The target is a GST N-terminal domain-containing protein from Bacteria, and the sequence used here may be one domain of a longer chain. The binder is a minibinder of 84 residues, built from short strands and helices. Everything below, from the structures to the verdict on each candidate, is computed: the rankings come from predicted interfaces, not from affinities measured at the bench, and whether any of these designs really binds is unknown.

Target sequence: MTSLDLYTWKTSNGRKATIMLEECGLEYNVHPIDISTDMQFSDEFVAINPNSKIPALVDHNGPNGDRITIFESGAILMYLAEKTGLFMPTEPEKNTKLSSG
Starting design: QDRLERMVFRPLPAFLWLLDRYGMEATDEQFEKIRKYAYRLEEEYKKQGKPPIIVISERELREMLREALKEVSPDLLRRFEELQ

The predicted pose of the binder on its target:
Amino acid sequence: MTSLDLYTWKTSNGRKATIMLEECGLEYNVHPIDISTDMQFSDEFVAINPNSKIPALVDHNGPNGDRITIFESGAILMYLAEKTGLFMPTEPEKNTKLSSG
Amino acid sequence: QDRLERMVFRPLPAFLWLLDRYGMEATDEQFEKIRKYAYRLEEEYKKQGKPPIIVISERELREMLREALKEVSPDLLRRFEELQ
Repeated sequence: MTSLDLYTWKTSNGRKATIMLEECGLEYNVHPIDISTDMQFSDEFVAINPNSKIPALVDHNGPNGDRITIFESGAILMYLAEKTGLFMPTEPEKNTKLSSG
Repeated sequence: QDRLERMVFRPLPAFLWLLDRYGMEATDEQFEKIRKYAYRLEEEYKKQGKPPIIVISERELREMLREALKEVSPDLLRRFEELQ
């Protein structure tokens, strides 16, 4: 149903990703990767992220409808901002277009 | 085009971006306090009749985050100041 799968744990970097997804109003599935039991090194997770790092995001409806996998919390934040347009500016503004002249 | 000097943004995504850029970690409780502060800030803009689009420089965003961290956590504030 939902096109976004987030692989995460209760870490600071994982939390940044979930907070961003919630702020974007996106539906997503959460897949816990318990790093206290080394789940990040499992064959299942290494197939998603060979670097064995969480968080990781899989978007099954990425650019051109293609599947894309994004690693690192910062890259996930930027990806979601661009996908939704909610955070990154497309052009500068000064109190509503006061200088467009 | 000067894309980074004036940004259209909402406070919480911008705060998350800065925290991540500086490699700062936070507990769940600290993130919740940051989130509540960001929502309160957004409400104050609305009460003042300001438009839903907020344009701010990165320098101003750092100052806004500093003010939030003063309320949220002395430890996070100290770490933030060390990274400036």

The starting design sits across two target helices and the loop that follows the second. Its first strand and the start of its first helix lie against that loop, where binder Met7 touches target Pro89, and binder Phe9, Pro13, Ala14 and Trp17 all touch target Phe87. Further along the first helix, Leu12 and Leu16 rest on target Ile19, while Asp20 pairs with target Lys16 and hydrogen-bonds to Ser73 and the backbone of Gly74. The binder's next loop contributes backbone hydrogen bonds, from Met24 to target Lys16 and from Ala26 to target Ser12. On the second helix, Asp28 pairs with target Arg15, Phe31 covers Ser12, Arg15, Lys16 and Ile19, and Tyr39 hydrogen-bonds to Glu23. Arg10, in the loop before the first helix, also forms a salt bridge with Glu23. The surface is therefore mixed: greasy around Phe87 and Ile19, charged around Arg15, Lys16 and Glu23.

The first candidate carries A26Y. In the working design, Ala26 sits in the loop between the first two helices and touches the target through its backbone, which hydrogen-bonds to target Ser12. The change likely makes the binder much looser than the working design, so Ala26 stays. The model finds no placement for Tyr26 that it trusts, so there are no new contacts to read. One plausible reason is size: a bulky ring may not fit where a methyl group did.

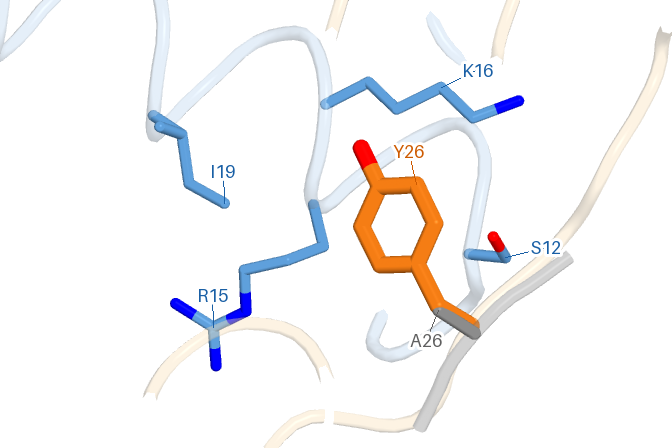
A26Y laid onto the earlier design's pose, with the old side chain in gray, the new one in orange and target residues Ser12, Arg15, Lys16 and Ile19 in blue. Only one of the repeated predictions is pictured each time, with dashes for its possible hydrogen bonds; a bond that most other predictions lack is treated as absent in the text.

The next candidate carries F31S. Phe31 is on the second helix, and its ring lies over target Ser12, Arg15, Lys16 and Ile19. Swap in F31S and the binder ends up, by prediction, far weaker; the working design keeps Phe31. No dependable pose emerges for Ser31. Serine is small and polar, so the likely cost is the broad greasy contact that the ring supplied.

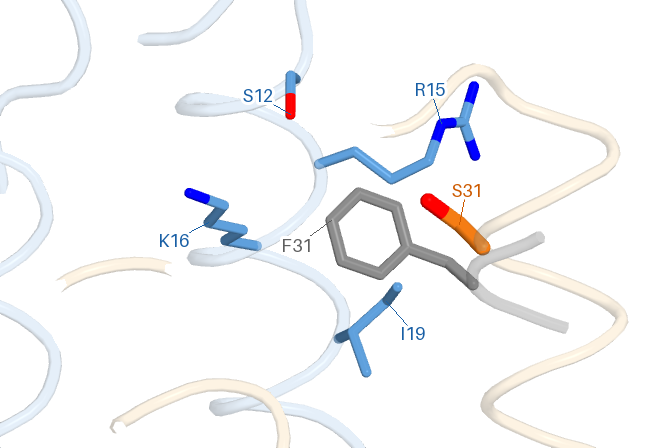
Close-up of F31S, with target residues Ser12, Arg15, Lys16 and Ile19.

Now P13F, on the first helix. Pro13 touches target Met20 and Phe87. Carrying P13F, the binder is predicted to attach to the target more firmly, and the change is carried forward. Phe13 reaches Met20, Leu77, Met78, Ala81 and Phe87, a wider greasy patch than proline covered. The pose shifts as well: binder Leu16 now touches Leu77, and Arg35 forms a salt bridge with Glu23, while Phe9 leaves Phe87 and Arg10 gives up its own salt bridge with Glu23. The likely reason for the gain is that a large aromatic side chain suits this cluster of nonpolar residues.

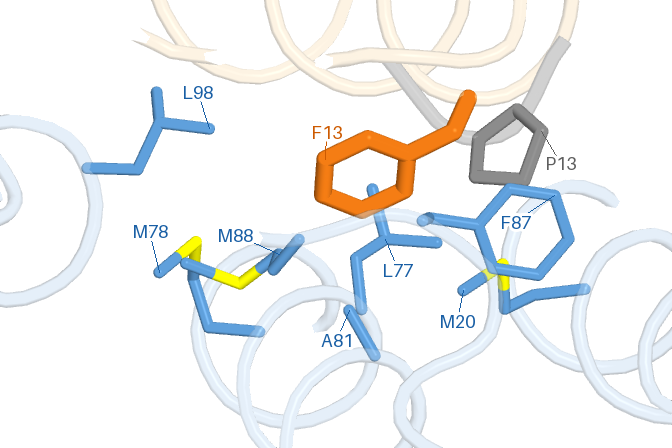
Close-up of P13F, with target residues Met20, Leu77, Met78, Ala81, Phe87, Met88 and Leu98.

A candidate with A26R returns to the loop position whose backbone hydrogen-bonds to target Ser12. A26R likely makes a much looser binder than the working design, and it is dropped. Again the model offers no pose worth reading for the new side chain. Arginine is long and charged, and target Arg15 and Lys16 are nearby, so both bulk and like charge may count against it.

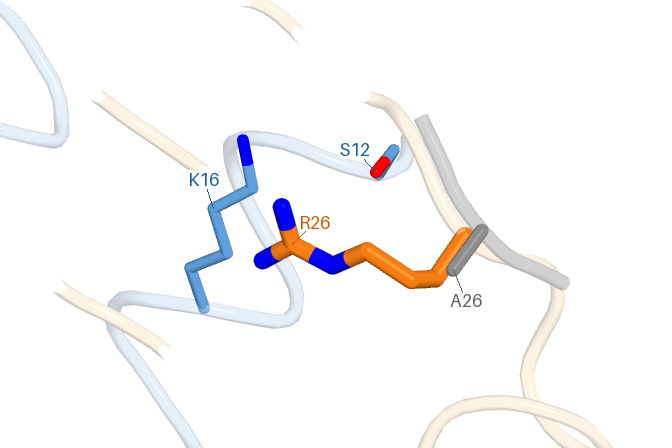
A26R laid onto the earlier design's pose, with target residues Ser12 and Lys16.

The following candidate makes three changes together: L4Y, A26V and D28E. Leu4, in the loop ahead of the first strand, only grazes target Lys94; Ala26 holds its backbone hydrogen bond to Ser12; Asp28, at the start of the second helix, forms a salt bridge with Arg15. Swap in all three and the binder is expected to end up far weaker, so none is kept. None of the new residues has a reliable placement. D28E preserves the negative charge and A26V adds only modest bulk, but the set cannot show which change does the damage.

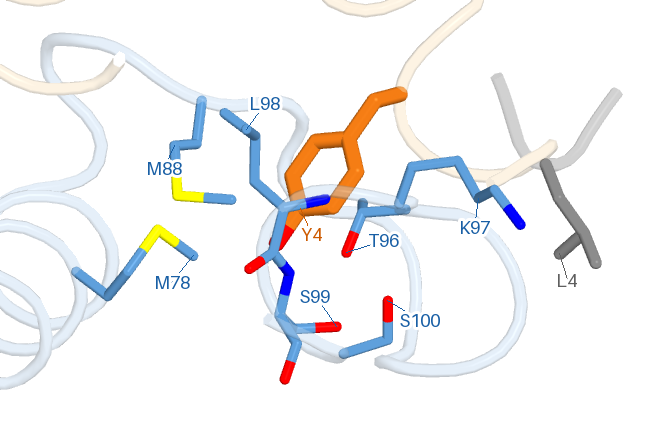
L4Y laid onto the earlier design's pose, with target residues Met78, Met88, Thr96, Lys97, Leu98, Ser99 and Ser100.

Next comes L16F, on the face of the first helix that looks toward the target. In the working design, binder Leu16 touches target Leu77. Carrying L16F, the binder is predicted to attach less firmly, and leucine stays. Phe16 touches target Lys16 and Ile19 instead of Leu77. Around it, binder Asp20 no longer lies against Lys16, and Met24 loses its backbone hydrogen bond to that same lysine. The larger ring probably disturbs neighbors that were already well placed.

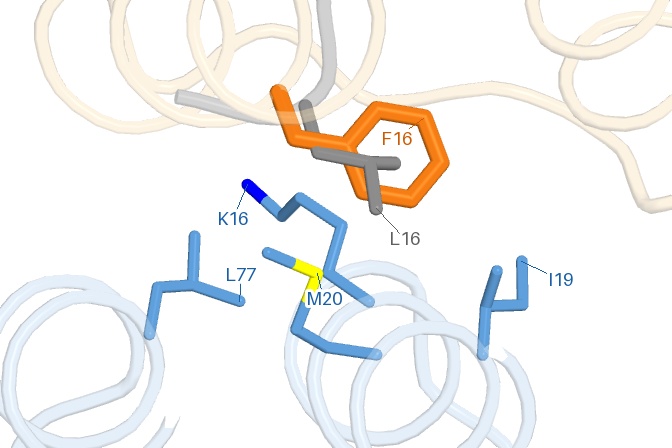
Close-up of L16F, with target residues Lys16, Ile19, Met20 and Leu77.

A26M tests the same loop position with a flexible, uncharged side chain; the residue it replaces still offers Ser12 only its backbone hydrogen bond. A26M likely makes a looser binder than the working design, and alanine is retained. Here the pose can be read, and Met26 keeps the hydrogen bond to Ser12. The losses are elsewhere: Leu16 leaves Leu77, Met24 loses its hydrogen bond to Lys16, and Glu25 comes away from Ser12. It seems that a bigger side chain here can shift the binder even when the local bond survives.

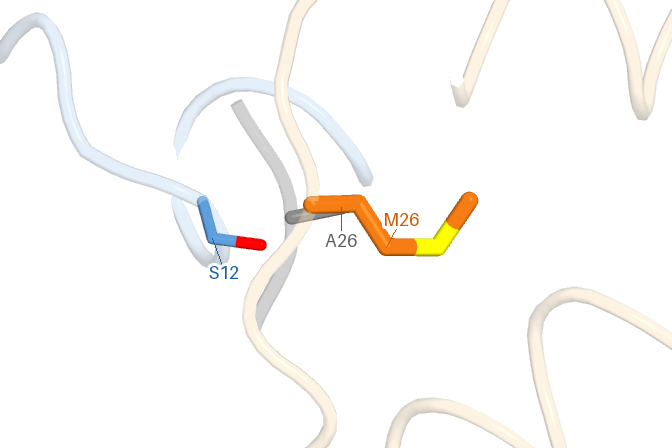
Close-up of A26M, with target residue Ser12.

Another candidate pairs L12K with F31L. Leu12, early in the first helix, rests on target Glu23, and Phe31 covers Ser12, Arg15, Lys16 and Ile19. Swap in both and the binder ends up, in the model's estimate, far weaker; neither is carried forward. No firm pose exists for either residue. Lysine could in principle suit Glu23, and leucine is still greasy though it lacks the flat ring, so losing that ring is a reasonable suspect, but the pairing leaves it unproven.

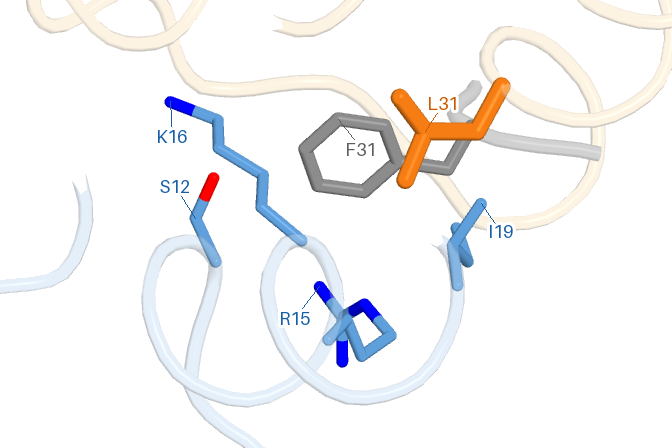
Close-up of F31L, with target residues Ser12, Arg15, Lys16 and Ile19.

R10D and A26L come together in the next candidate. Arg10 lies against target Phe87, with Glu23 also close by, and Ala26 makes its usual backbone hydrogen bond to Ser12. Carrying this pair, the binder is predicted to attach far less firmly, and both are set aside. Neither new residue is placed with confidence. Aspartate puts a negative charge near Glu23, which should be unfavorable, while leucine adds bulk at position 26; the two effects cannot be separated.

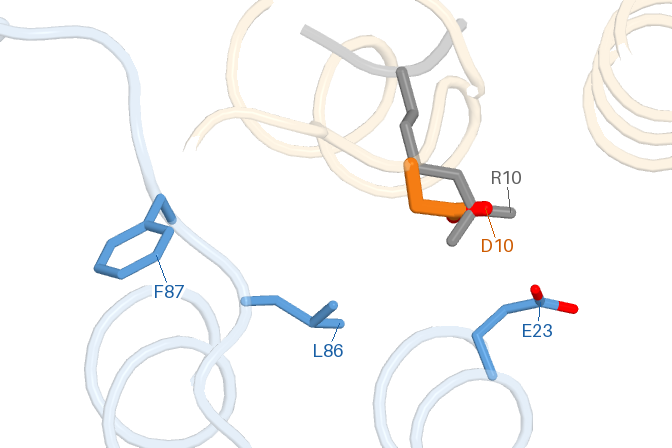
Close-up of R10D, with target residues Glu23, Leu86 and Phe87.

F31N puts a polar amide where the phenylalanine ring lies over Ser12, Arg15, Lys16 and Ile19. F31N likely makes a much looser binder than the working design, which keeps its phenylalanine. The model does not settle on a pose for Asn31. As with serine, a small polar side chain probably cannot replace the ring's nonpolar coverage.

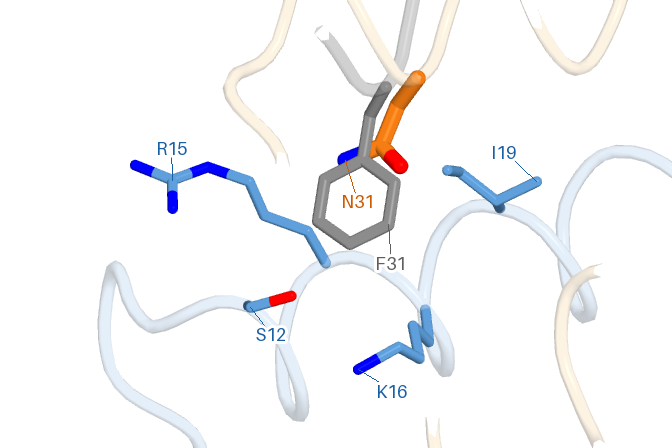
Close-up of F31N, with target residues Ser12, Arg15, Lys16 and Ile19.

R10F gives the loop before the first helix an aromatic residue in place of the arginine that touches Phe87. Swap in R10F and the binder ends up, by prediction, weaker, so arginine remains. Phe10 still touches Phe87, though the whole pose shifts. Since that contact survives, the missing positive charge near Glu23 may be what hurts.

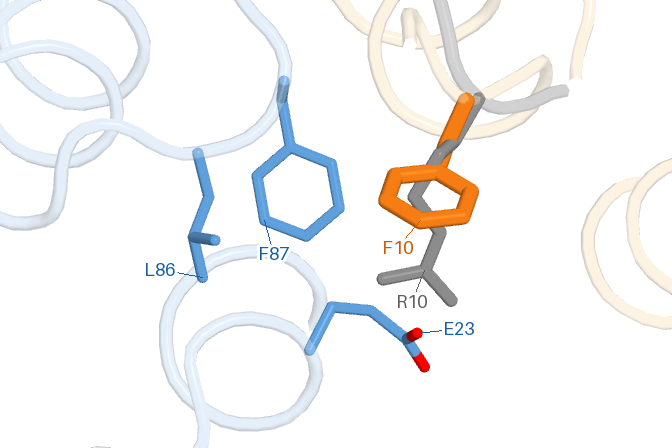
Close-up of R10F, with target residues Glu23, Leu86 and Phe87.

The next candidate combines L4F with F31V. Leu4 has only its marginal touch on Lys94, while Phe31 holds its four-residue patch. Carrying both, the binder is predicted to attach far less firmly, and neither is adopted. Neither side chain finds a trustworthy position. Valine is nonpolar but much smaller than phenylalanine, so lost coverage at position 31 is the likelier cause, though L4F cannot be cleared.

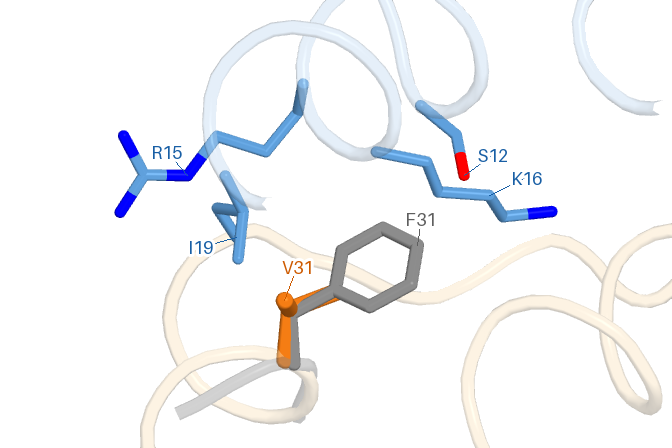
Close-up of F31V, with target residues Ser12, Arg15, Lys16 and Ile19.

L12T changes the first-helix residue that rests on target Glu23. L12T likely makes the binder neither tighter nor looser than the working design, and it is not carried forward. Thr12 still touches Glu23, although the pose shifts. With the same contact kept, this position appears to tolerate a smaller, more polar side chain.

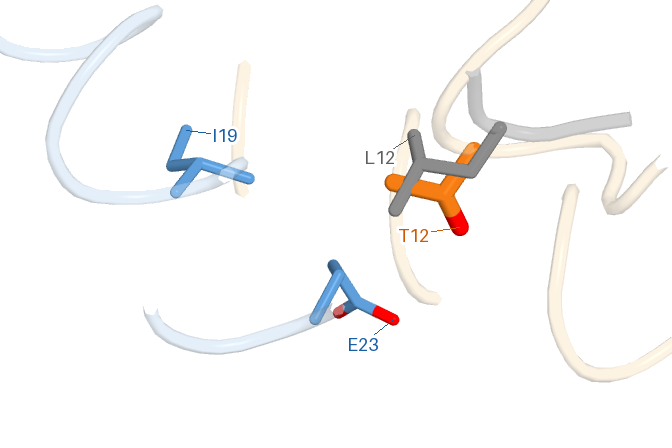
Close-up of L12T, with target residues Ile19 and Glu23.

Position 12 changes again in a candidate with L12V and V55D. Leu12 touches Glu23; Val55, on the second strand, has no steady contact with the target. Swap in the pair and the binder ends up, by prediction, stronger, and both changes join the working design. Val12 still touches Glu23, and Asp55 still touches nothing. The pose shifts, bringing Phe9 onto Pro89 and Leu16 onto Met20. Those added contacts may help, but they don't reveal which change is responsible.

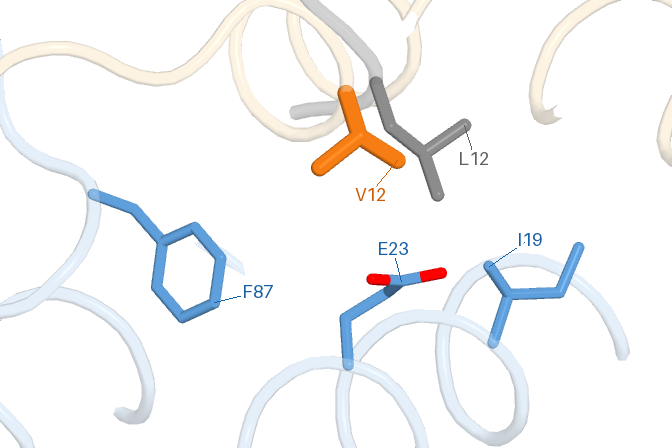
Close-up of L12V, with target residues Ile19, Glu23 and Phe87.

Three changes arrive together next: E5R, V8L and F9I. Glu5, in the loop before the first strand, has no steady target contact; on the strand, Val8 just grazes Phe87 and Phe9 touches Met88 and Pro89. Carrying all three, the binder is predicted to attach more firmly, and all are carried forward. Leu8 now touches Pro89 and Pro92, Ile9 keeps Met88, and Arg5 still contacts nothing. Elsewhere, Arg10 gains a hydrogen bond between its backbone and that of Phe87, and Ile53 reaches Pro89, while Leu16 gives up Met20 and Leu77. Leucine's extra reach onto the prolines is a likely contributor, but the three changes are not separated.

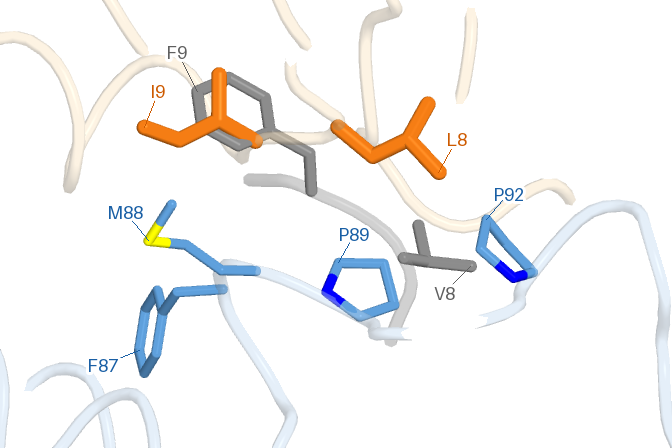
Close-up of F9I and V8L, with target residues Phe87, Met88, Pro89 and Pro92.

A candidate with L65M and P74R works away from the interface, on the third and fourth helices, where neither original residue has a steady target contact. The pair likely makes a looser binder than the working design, so neither is kept. Met65 and Arg74 don't touch the target either. The pose shifts: Leu16 gains Lys16 and Met20, and Arg35 pairs with Glu22, but Leu8 leaves Pro89, Arg10 loses its backbone bond to Phe87, and Phe13 leaves Met88. The contacts don't show how such distant changes cause this.

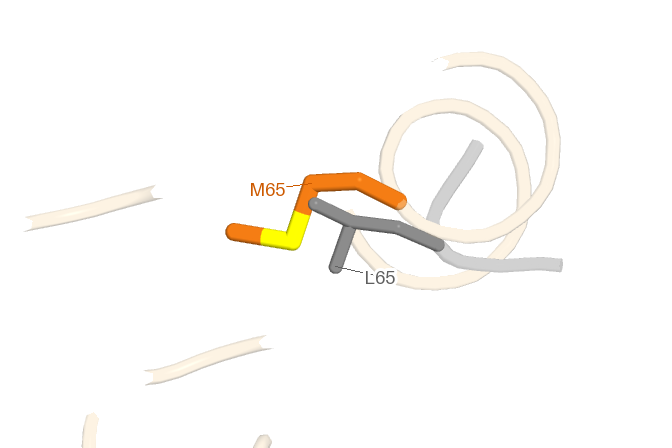
Close-up of L65M, with no target residue close enough to be drawn.

The best design overall is therefore the working design carrying P13F, L12V, V55D, E5R, V8L and F9I, predicted to bind far more strongly than the starting one.

Final design: QDRLRRMLIRPVFAFLWLLDRYGMEATDEQFEKIRKYAYRLEEEYKKQGKPPIIDISERELREMLREALKEVSPDLLRRFEELQ

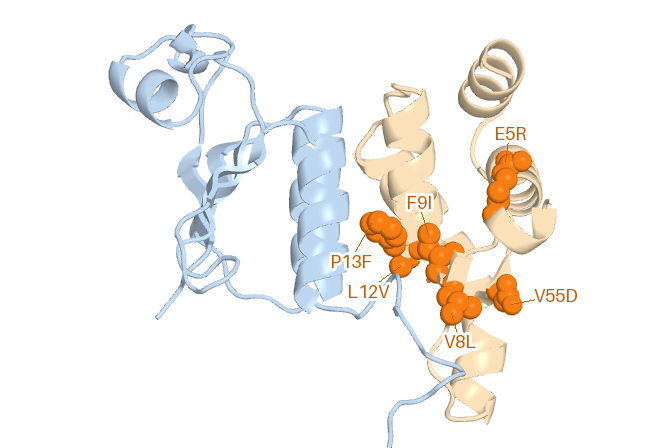
The whole final complex, with the target in pale blue, the binder in pale orange, and the side chains that differ from the start as orange spheres.

What the predictions favor on this target is a large aromatic side chain at two places. Position 31 wants phenylalanine over Ser12, Arg15, Lys16 and Ile19: serine and asparagine each fail alone, and leucine and valine fail in company. Position 13 also favors phenylalanine, which spreads over Met20, Leu77, Met78, Ala81 and the Phe87 loop. Aromatics are not welcome everywhere, though, since position 16 does better with leucine and position 10 with arginine, whose positive charge suits nearby Glu23.

Position 26 is best left as alanine. All five larger replacements lower the prediction, three of them as single changes, so bulk is the thing to avoid there. Position 12 is more forgiving: threonine is neutral, and valine sits in an improved design, though alongside V55D. On the first strand, leucine at 8 and isoleucine at 9 suit the nonpolar stretch of Met88, Pro89 and Pro92, with the caution that they arrive together and with E5R.

The charged pairs deserve protection: binder Asp20 with Lys16, Asp28 with Arg15, and Arg10 and Arg35 with Glu23. Their value is inferred mostly from the contacts, as Asp20 and Arg35 are never changed and Asp28 only in a group. Finally, residues far from the target are not automatically safe to alter, because the pair at 65 and 74 weakens the prediction without touching the target at all.